# Editing a minibinder against a bacterial DNA-binding domain protein

Our target was a bacterial protein containing a methylated-DNA-[protein]-cysteine S-methyltransferase DNA binding domain.

Target sequence: MSRFAYVNGLYDRIYSTVHHVPAGQVATYAQIARIVGRCTARAVGYAMAALPCDTDVPWHRVINSQGKISPRRCGEGSARQRQLLEGEDIRFDQQGRVDLSVVGWAGPE

Starting minibinder, 70 residues: MKLKDLSIEELEELKDKFERLFNGEIEDDDEAMEIIRRIDRLTGDEGDESPAQYFEIMDLIKKLIKEKEQ

In silico complex, binder last:
Amino acid sequence: MSRFAYVNGLYDRIYSTVHHVPAGQVATYAQIARIVGRCTARAVGYAMAALPCDTDVPWHRVINSQGKISPRRCGEGSARQRQLLEGEDIRFDQQGRVDLSVVGWAGPE
Amino acid sequence: MKLKDLSIEELEELKDKFERLFNGEIEDDDEAMEIIRRIDRLTGDEGDESPAQYFEIMDLIKKLIKEKEQ
Repeated sequence: MSRFAYVNGLYDRIYSTVHHVPAGQVATYAQIARIVGRCTARAVGYAMAALPCDTDVPWHRVINSQGKISPRRCGEGSARQRQLLEGEDIRFDQQGRVDLSVVGWAGPE
Repeated sequence: MKLKDLSIEELEELKDKFERLFNGEIEDDDEAMEIIRRIDRLTGDEGDESPAQYFEIMDLIKKLIKEKEQ
């Protein structure tokens, strides 16, 4: 059974936007929602959760407004997301937060 | 009105719609957003977003259905 139809729709617009977040930068759920339009941060969260485990969408670059990572259902959750971000030279403080003023994505163009 | 206030029939309907939304089976964006807004109203919209919210809400819906069937 095909898990998703990606041709048109809300999830396709969200995933397309997330693909634009460069390595070494992050975006918040709310930021993605604003760019997508007619969308909410919660919708972005659902879309990230719906991705298959072997996706090429860089879901690891989407984090909450506190600068903290959020678990997905696949793999080890936040540990995996942290590993991917650290592999892109993003640093976490002792409270598990990144500095959005340093690594936050400015948006497209 | 909150999730706990819904009838078994209403909870089953909501569960089906939310599951179809999550699986990407709702092609119409306005329909998809209407389901999301309905969930938001019934659960409240607080704090930071997390991908885990879908599973937490679905688990709660399933729990409520089971409790009302007793």

The site on the target centred on a helix presenting Ala43, Tyr46, Ala49 and Ala50, a largely nonpolar surface, beside positively charged Arg42. Around it lay Leu10, Tyr11, Arg13, Tyr15 and Tyr29, along with loop residues Asn64, Ser65 and Ser70 to Arg73.

All structures and binding outcomes here were computed rather than measured. Each variant was compared with its parent, the best design up to that point.

## p.Thr43Trp + p.Glu49Phe + p.Pro51Val

Against the target, this form was predicted to perform far worse than the parent. Binder Trp43 lost threonine's hydrogen bond to target Arg42, while binder Phe49 and Val51 both left target Tyr29 for other partners. Any of these shifts could have contributed.

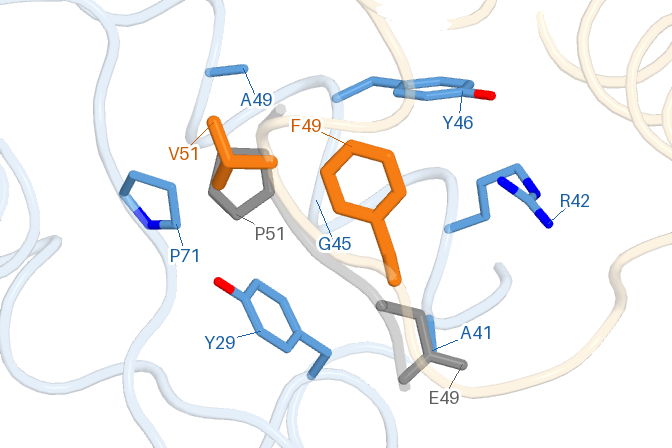
Binder p.Pro51Val + p.Glu49Phe near target Tyr29, Arg42 and Tyr46, with old side chains gray, new ones orange and target residues blue. Dashes in these pictures mark polar contacts in a single prediction; only those that persist from model to model count as bonds in the text.

## p.Ile36Leu + p.Glu49Asp + p.Gln53Asn

If tested, this variant was expected to come out behind the parent. Binder Leu36 and Asn53 gained contacts with target Arg42. However, the shorter Asp49 in the binder's loop lost the packing against target Tyr29 and Ala41, which may have outweighed those gains.

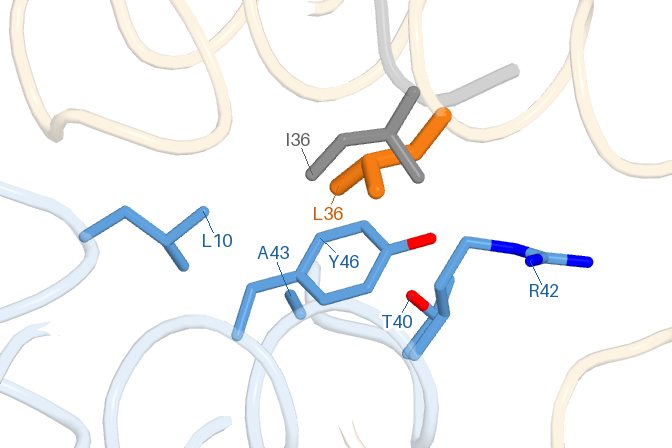
Binder p.Ile36Leu near target Arg42, Ala43 and Tyr46.

## p.Ile36Val

Next to the parent, this variant was predicted to bind better, and it became the new parent. In the binder's second helix, valine rested against target Ala43 and Tyr46, just as isoleucine had. Being one carbon smaller, it perhaps fitted more comfortably, although the contacts alone did not explain the gain.

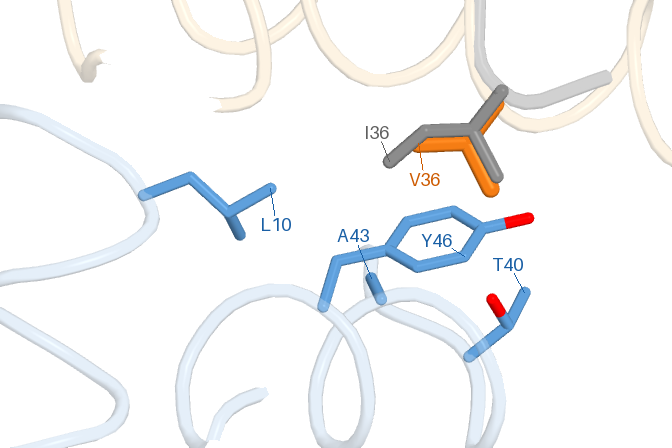
Binder p.Ile36Val near target Leu10, Thr40, Ala43 and Tyr46.

## p.Gly24Gln + p.Glu49Gly + p.Gln53Arg

This form performed better than the parent in the predictions, and all three edits were carried forward. Where glycine had only grazed target Tyr11, binder loop residue Gln24 lay against it and hydrogen-bonded to target Tyr15. Binder Gly49 gave up glutamate's packing, and Arg53 settled against target Arg42 despite their like charges. Glutamine's reach was a plausible benefit, but no variant isolated it.

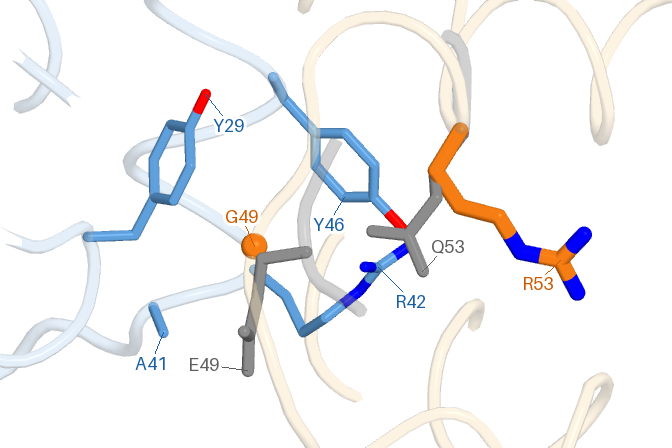
Binder p.Glu49Gly + p.Gln53Arg near target Tyr29, Ala41, Arg42 and Tyr46.

## p.Ile57Val

In a test, this variant was expected to finish level with the parent, which stayed. Ile57, in the binder's third helix, had only brushed target Arg42 and Tyr46, and valine made no steady contact. Apparently there was little to lose.

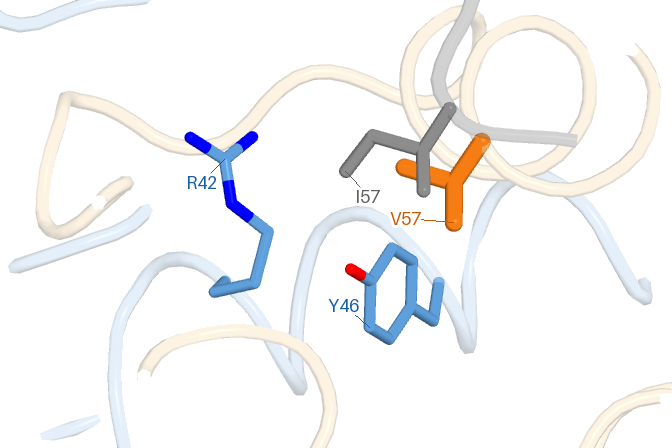
Binder p.Ile57Val near target Arg42 and Tyr46.

## p.Asp48Asn

Compared with the parent, this variant was predicted to bind worse. Binder loop residue Asp48 had nestled against target Asn64 and hydrogen-bonded to both the side chain and backbone of target Ser65. Asparagine lost these contacts despite its similar size, suggesting that the charged carboxylate, a strong hydrogen-bond acceptor, mattered.

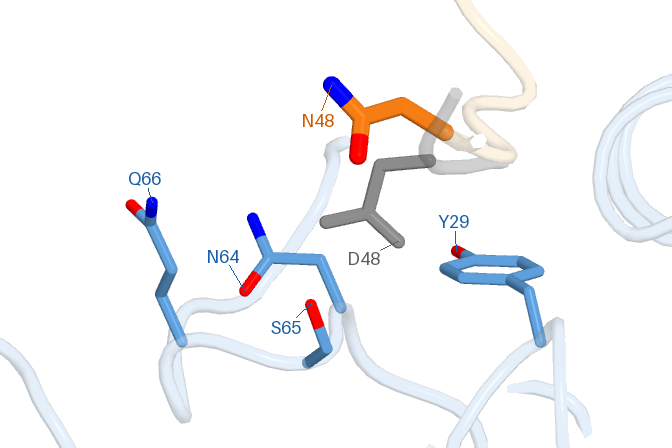
Binder p.Asp48Asn near target Asn64, Ser65 and Gln66.

## p.Asp40Tyr + p.Pro51Trp + p.Arg53Trp

Against the target, this form was computed to perform far worse than the parent. Binder Asp40 and Arg53 had met target Arg42, while binder Pro51 had sat among target Tyr29, Met48, Ala49 and Arg72. Three bulky rings may have crowded the interface, but the variant could not be placed reliably, so its contacts were unknown.

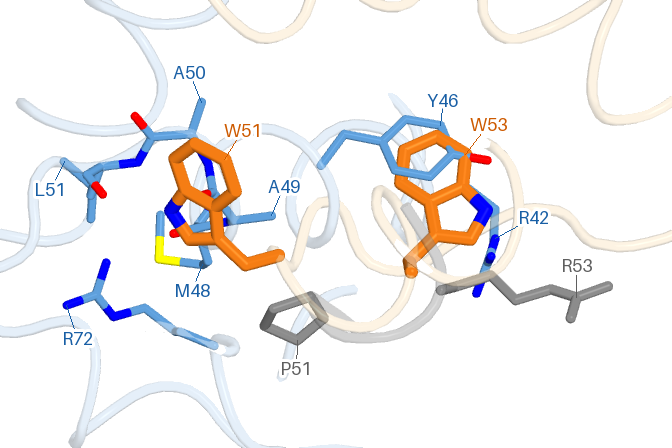
Binder p.Pro51Trp + p.Arg53Trp, laid onto the parent's pose, near target Arg42, Tyr46, Met48 and Arg72.

## p.Asp40Tyr + p.Gly49Ser + p.Phe55Tyr

If tested, this variant was expected to fall far behind the parent. Binder Tyr40 still met target Arg42, but without a complementary charge. Binder Ser49 gained packing against target Tyr29 and Ala41, and binder Tyr55 kept target Arg73 but lost Ala49. Notably, the unedited binder Asp48 lost its hydrogen bonds to target Ser65, a possible indirect cost.

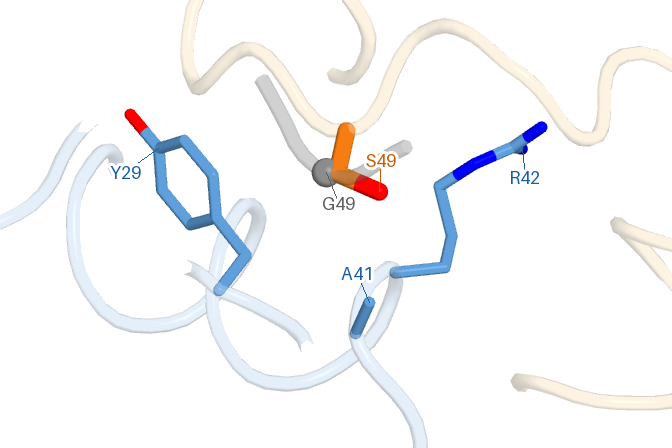
Binder p.Gly49Ser near target Tyr29, Ala41 and Arg42.

## p.Gln24Gly + p.Val36Ile + p.Asp45Glu

Next to the parent, this variant's predicted binding was far worse. Binder Gly24 lost target Tyr11 and Tyr15, whereas binder Ile36 kept valine's partners and Glu45 preserved the salt bridge to target Arg42. The two reversions seemed the likelier causes, though the edits were not separated.

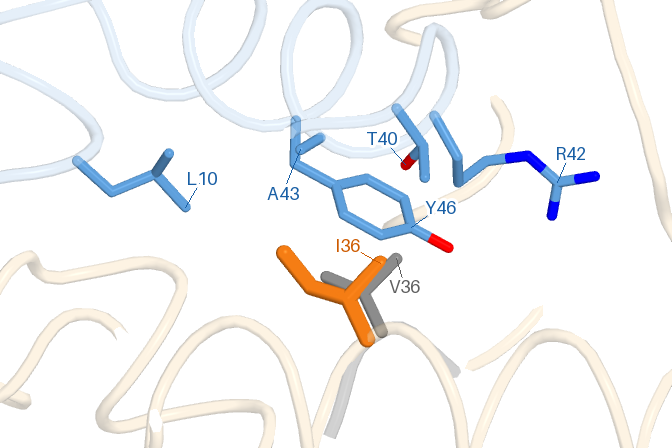
Binder p.Val36Ile near target Arg42, Ala43 and Tyr46.

## p.Glu27Asp

This form was predicted to perform on a par with the parent and was not kept. Either acid in this binder loop merely skimmed the target around Gly9, so side-chain length probably mattered little.

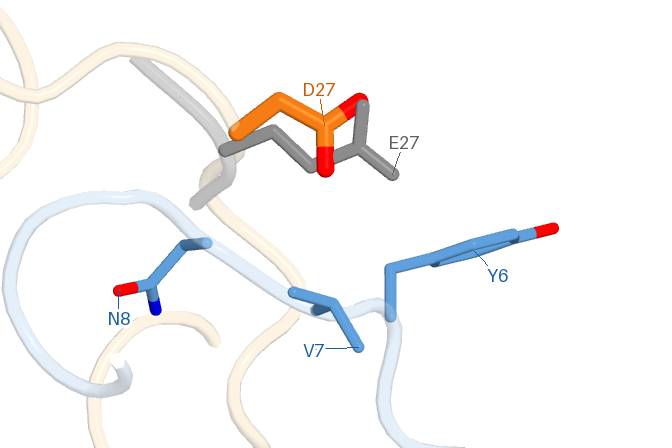
Binder p.Glu27Asp near target Tyr6, Val7 and Asn8.

## p.Ile39Met

Put to a test, this variant was expected to come out level with the parent, which was retained. From the binder's second helix, both hydrophobic side chains made only glancing contact with target Tyr46, consistent with a peripheral role.

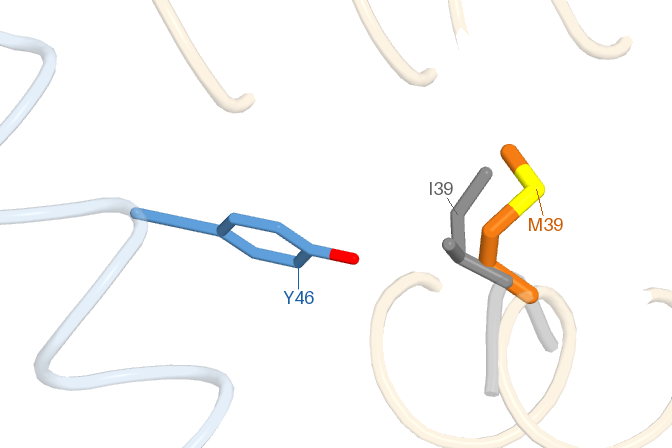
Binder p.Ile39Met near target Tyr46.

## p.Gly49Pro + p.Ala52Ile + p.Tyr54Arg

This variant and the parent were predicted to bind about equally well, so the parent stayed. Binder Pro49 added packing against target Tyr29, Ala41 and Arg42. In the binder's third helix, Ile52 still hardly reached target Pro71, and Arg54 took over tyrosine's contact with target Tyr46. Extra contact brought no evident net gain.

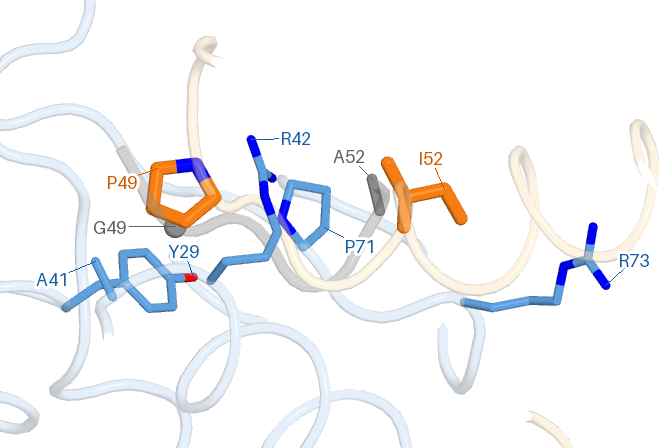
Binder p.Gly49Pro + p.Ala52Ile near target Tyr29, Ala41, Arg42 and Pro71.

## p.Ile39Val + p.Gly49Glu + p.Ser50Ala

Against the target, this form was modelled as far worse than the parent. Binder Val39 remained peripheral, and Glu49 found a hydrogen bond to target Gln66. Binder Ala50, however, lacked serine's hydroxyl and lost the hydrogen bond to target Ser70. The two loop edits may have disturbed how that segment sat.

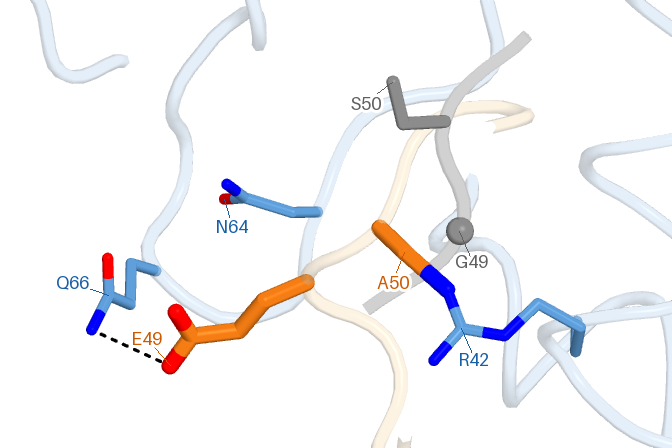
Binder p.Gly49Glu + p.Ser50Ala near target Arg42, Asn64 and Gln66, with the parent laid onto the new pose.

## p.Asp48Tyr

If tested, this variant was expected to trail the parent. Binder Tyr48 kept a backbone hydrogen bond to target Arg42 but lost target Asn64 and Ser65. Neither a small amide nor a large ring had reproduced aspartate's contacts, pointing again to the carboxylate.

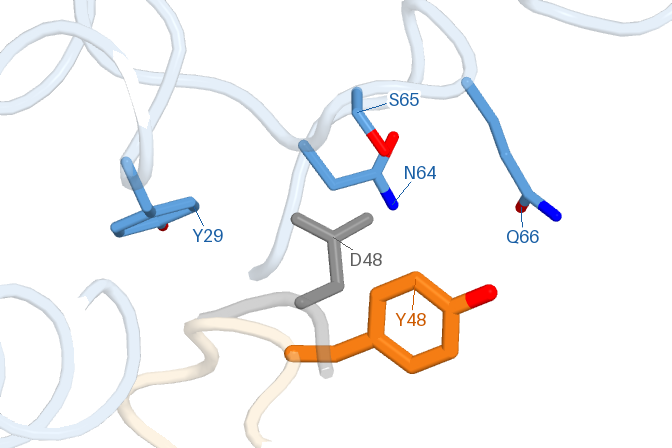
Binder p.Asp48Tyr near target Tyr29, Asn64 and Ser65.

## p.Gln24Gly + p.Val36Ile + p.Gly49Glu

Beside the parent, this variant was predicted to bind worse. Binder Glu49 formed a salt bridge with target Arg42, and binder Ile36 still met target Ala43 and Tyr46. But binder Gly24 gave up glutamine's hold on target Tyr11 and Tyr15. This was the starting design plus Arg53, so that edit alone could not account for the parent's advantage.

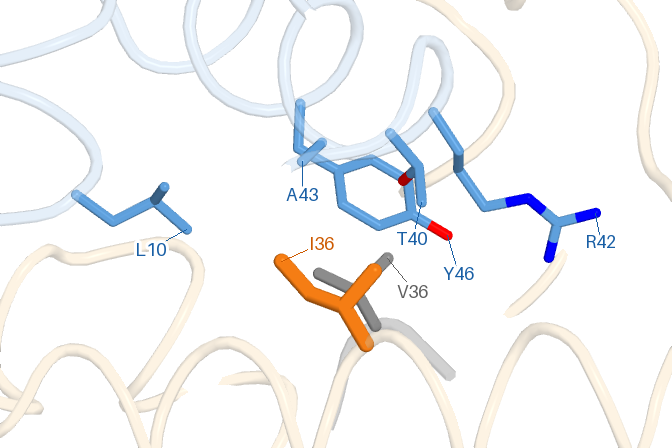
Binder p.Val36Ile near target Leu10, Ala43 and Tyr46.

## p.Phe22His

Against the target, this form was predicted to perform better than the parent, and the edit was kept. In the binder's first helix, histidine lay against target Ala49 and Ala50, as phenylalanine had. Elsewhere, binder Arg53 and Ile57 replaced Tyr54 against target Tyr46. The smaller, more polar ring may have let the binder settle differently, though its own contacts gave no clear explanation.

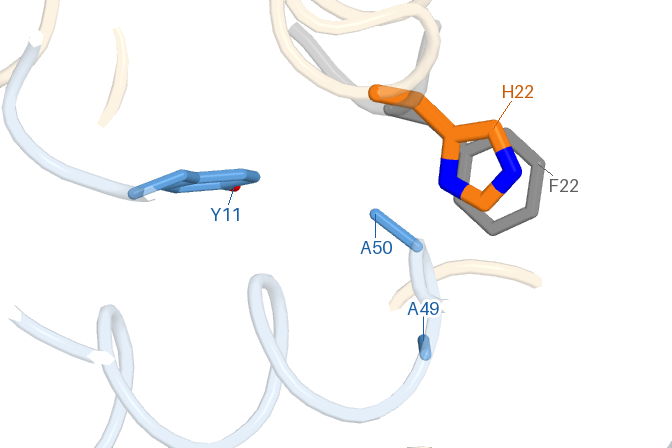
Binder p.Phe22His near target Tyr11, Ala49 and Ala50.

## p.Phe22His + p.Gly24Gln + p.Ile36Val + p.Glu49Gly + p.Gln53Arg

Together, these edits made the best design overall. It was predicted to bind far better than the start, with a confidently modelled interface.

Final sequence: MKLKDLSIEELEELKDKFERLHNQEIEDDDEAMEIVRRIDRLTGDEGDGSPARYFEIMDLIKKLIKEKEQ

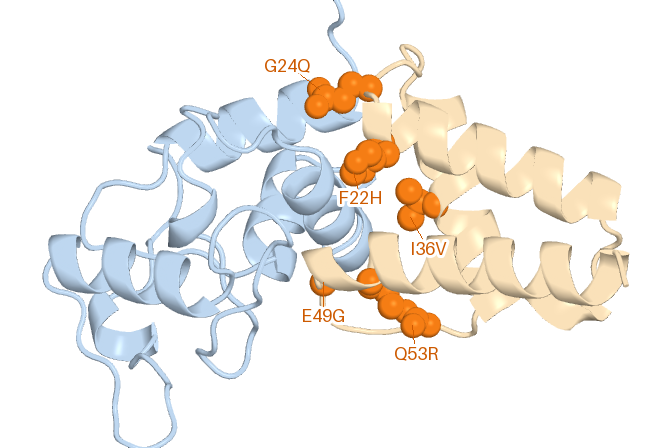
The final complex, with the target pale blue, the binder pale orange and side chains that differ from the start as orange spheres.

So what did this target want? At the centre, the predictions favored compact side chains against its nonpolar helix face: valine over isoleucine at binder position 36, and histidine over phenylalanine at 22. Binder Phe18, Met33 and Pro51 supplied further nonpolar packing, though none was edited alone.

Around that centre, they favored polar partners, most clearly binder Asp48 for target Ser65. Binder Gln24 against target Tyr11 and Tyr15 had support only from combined edits, as did Gly49 and Arg53. Binder Asp29 and Asp40 offered complementary charges to target Arg13 and Arg42, respectively.

Conservative edits at binder positions 27, 39 and 57 made little difference. The predictions argued against replacing binder Asp48, and against combinations that removed Gln24 or Ser50 or brought bulky aromatic rings into the stretch from position 40 to 53.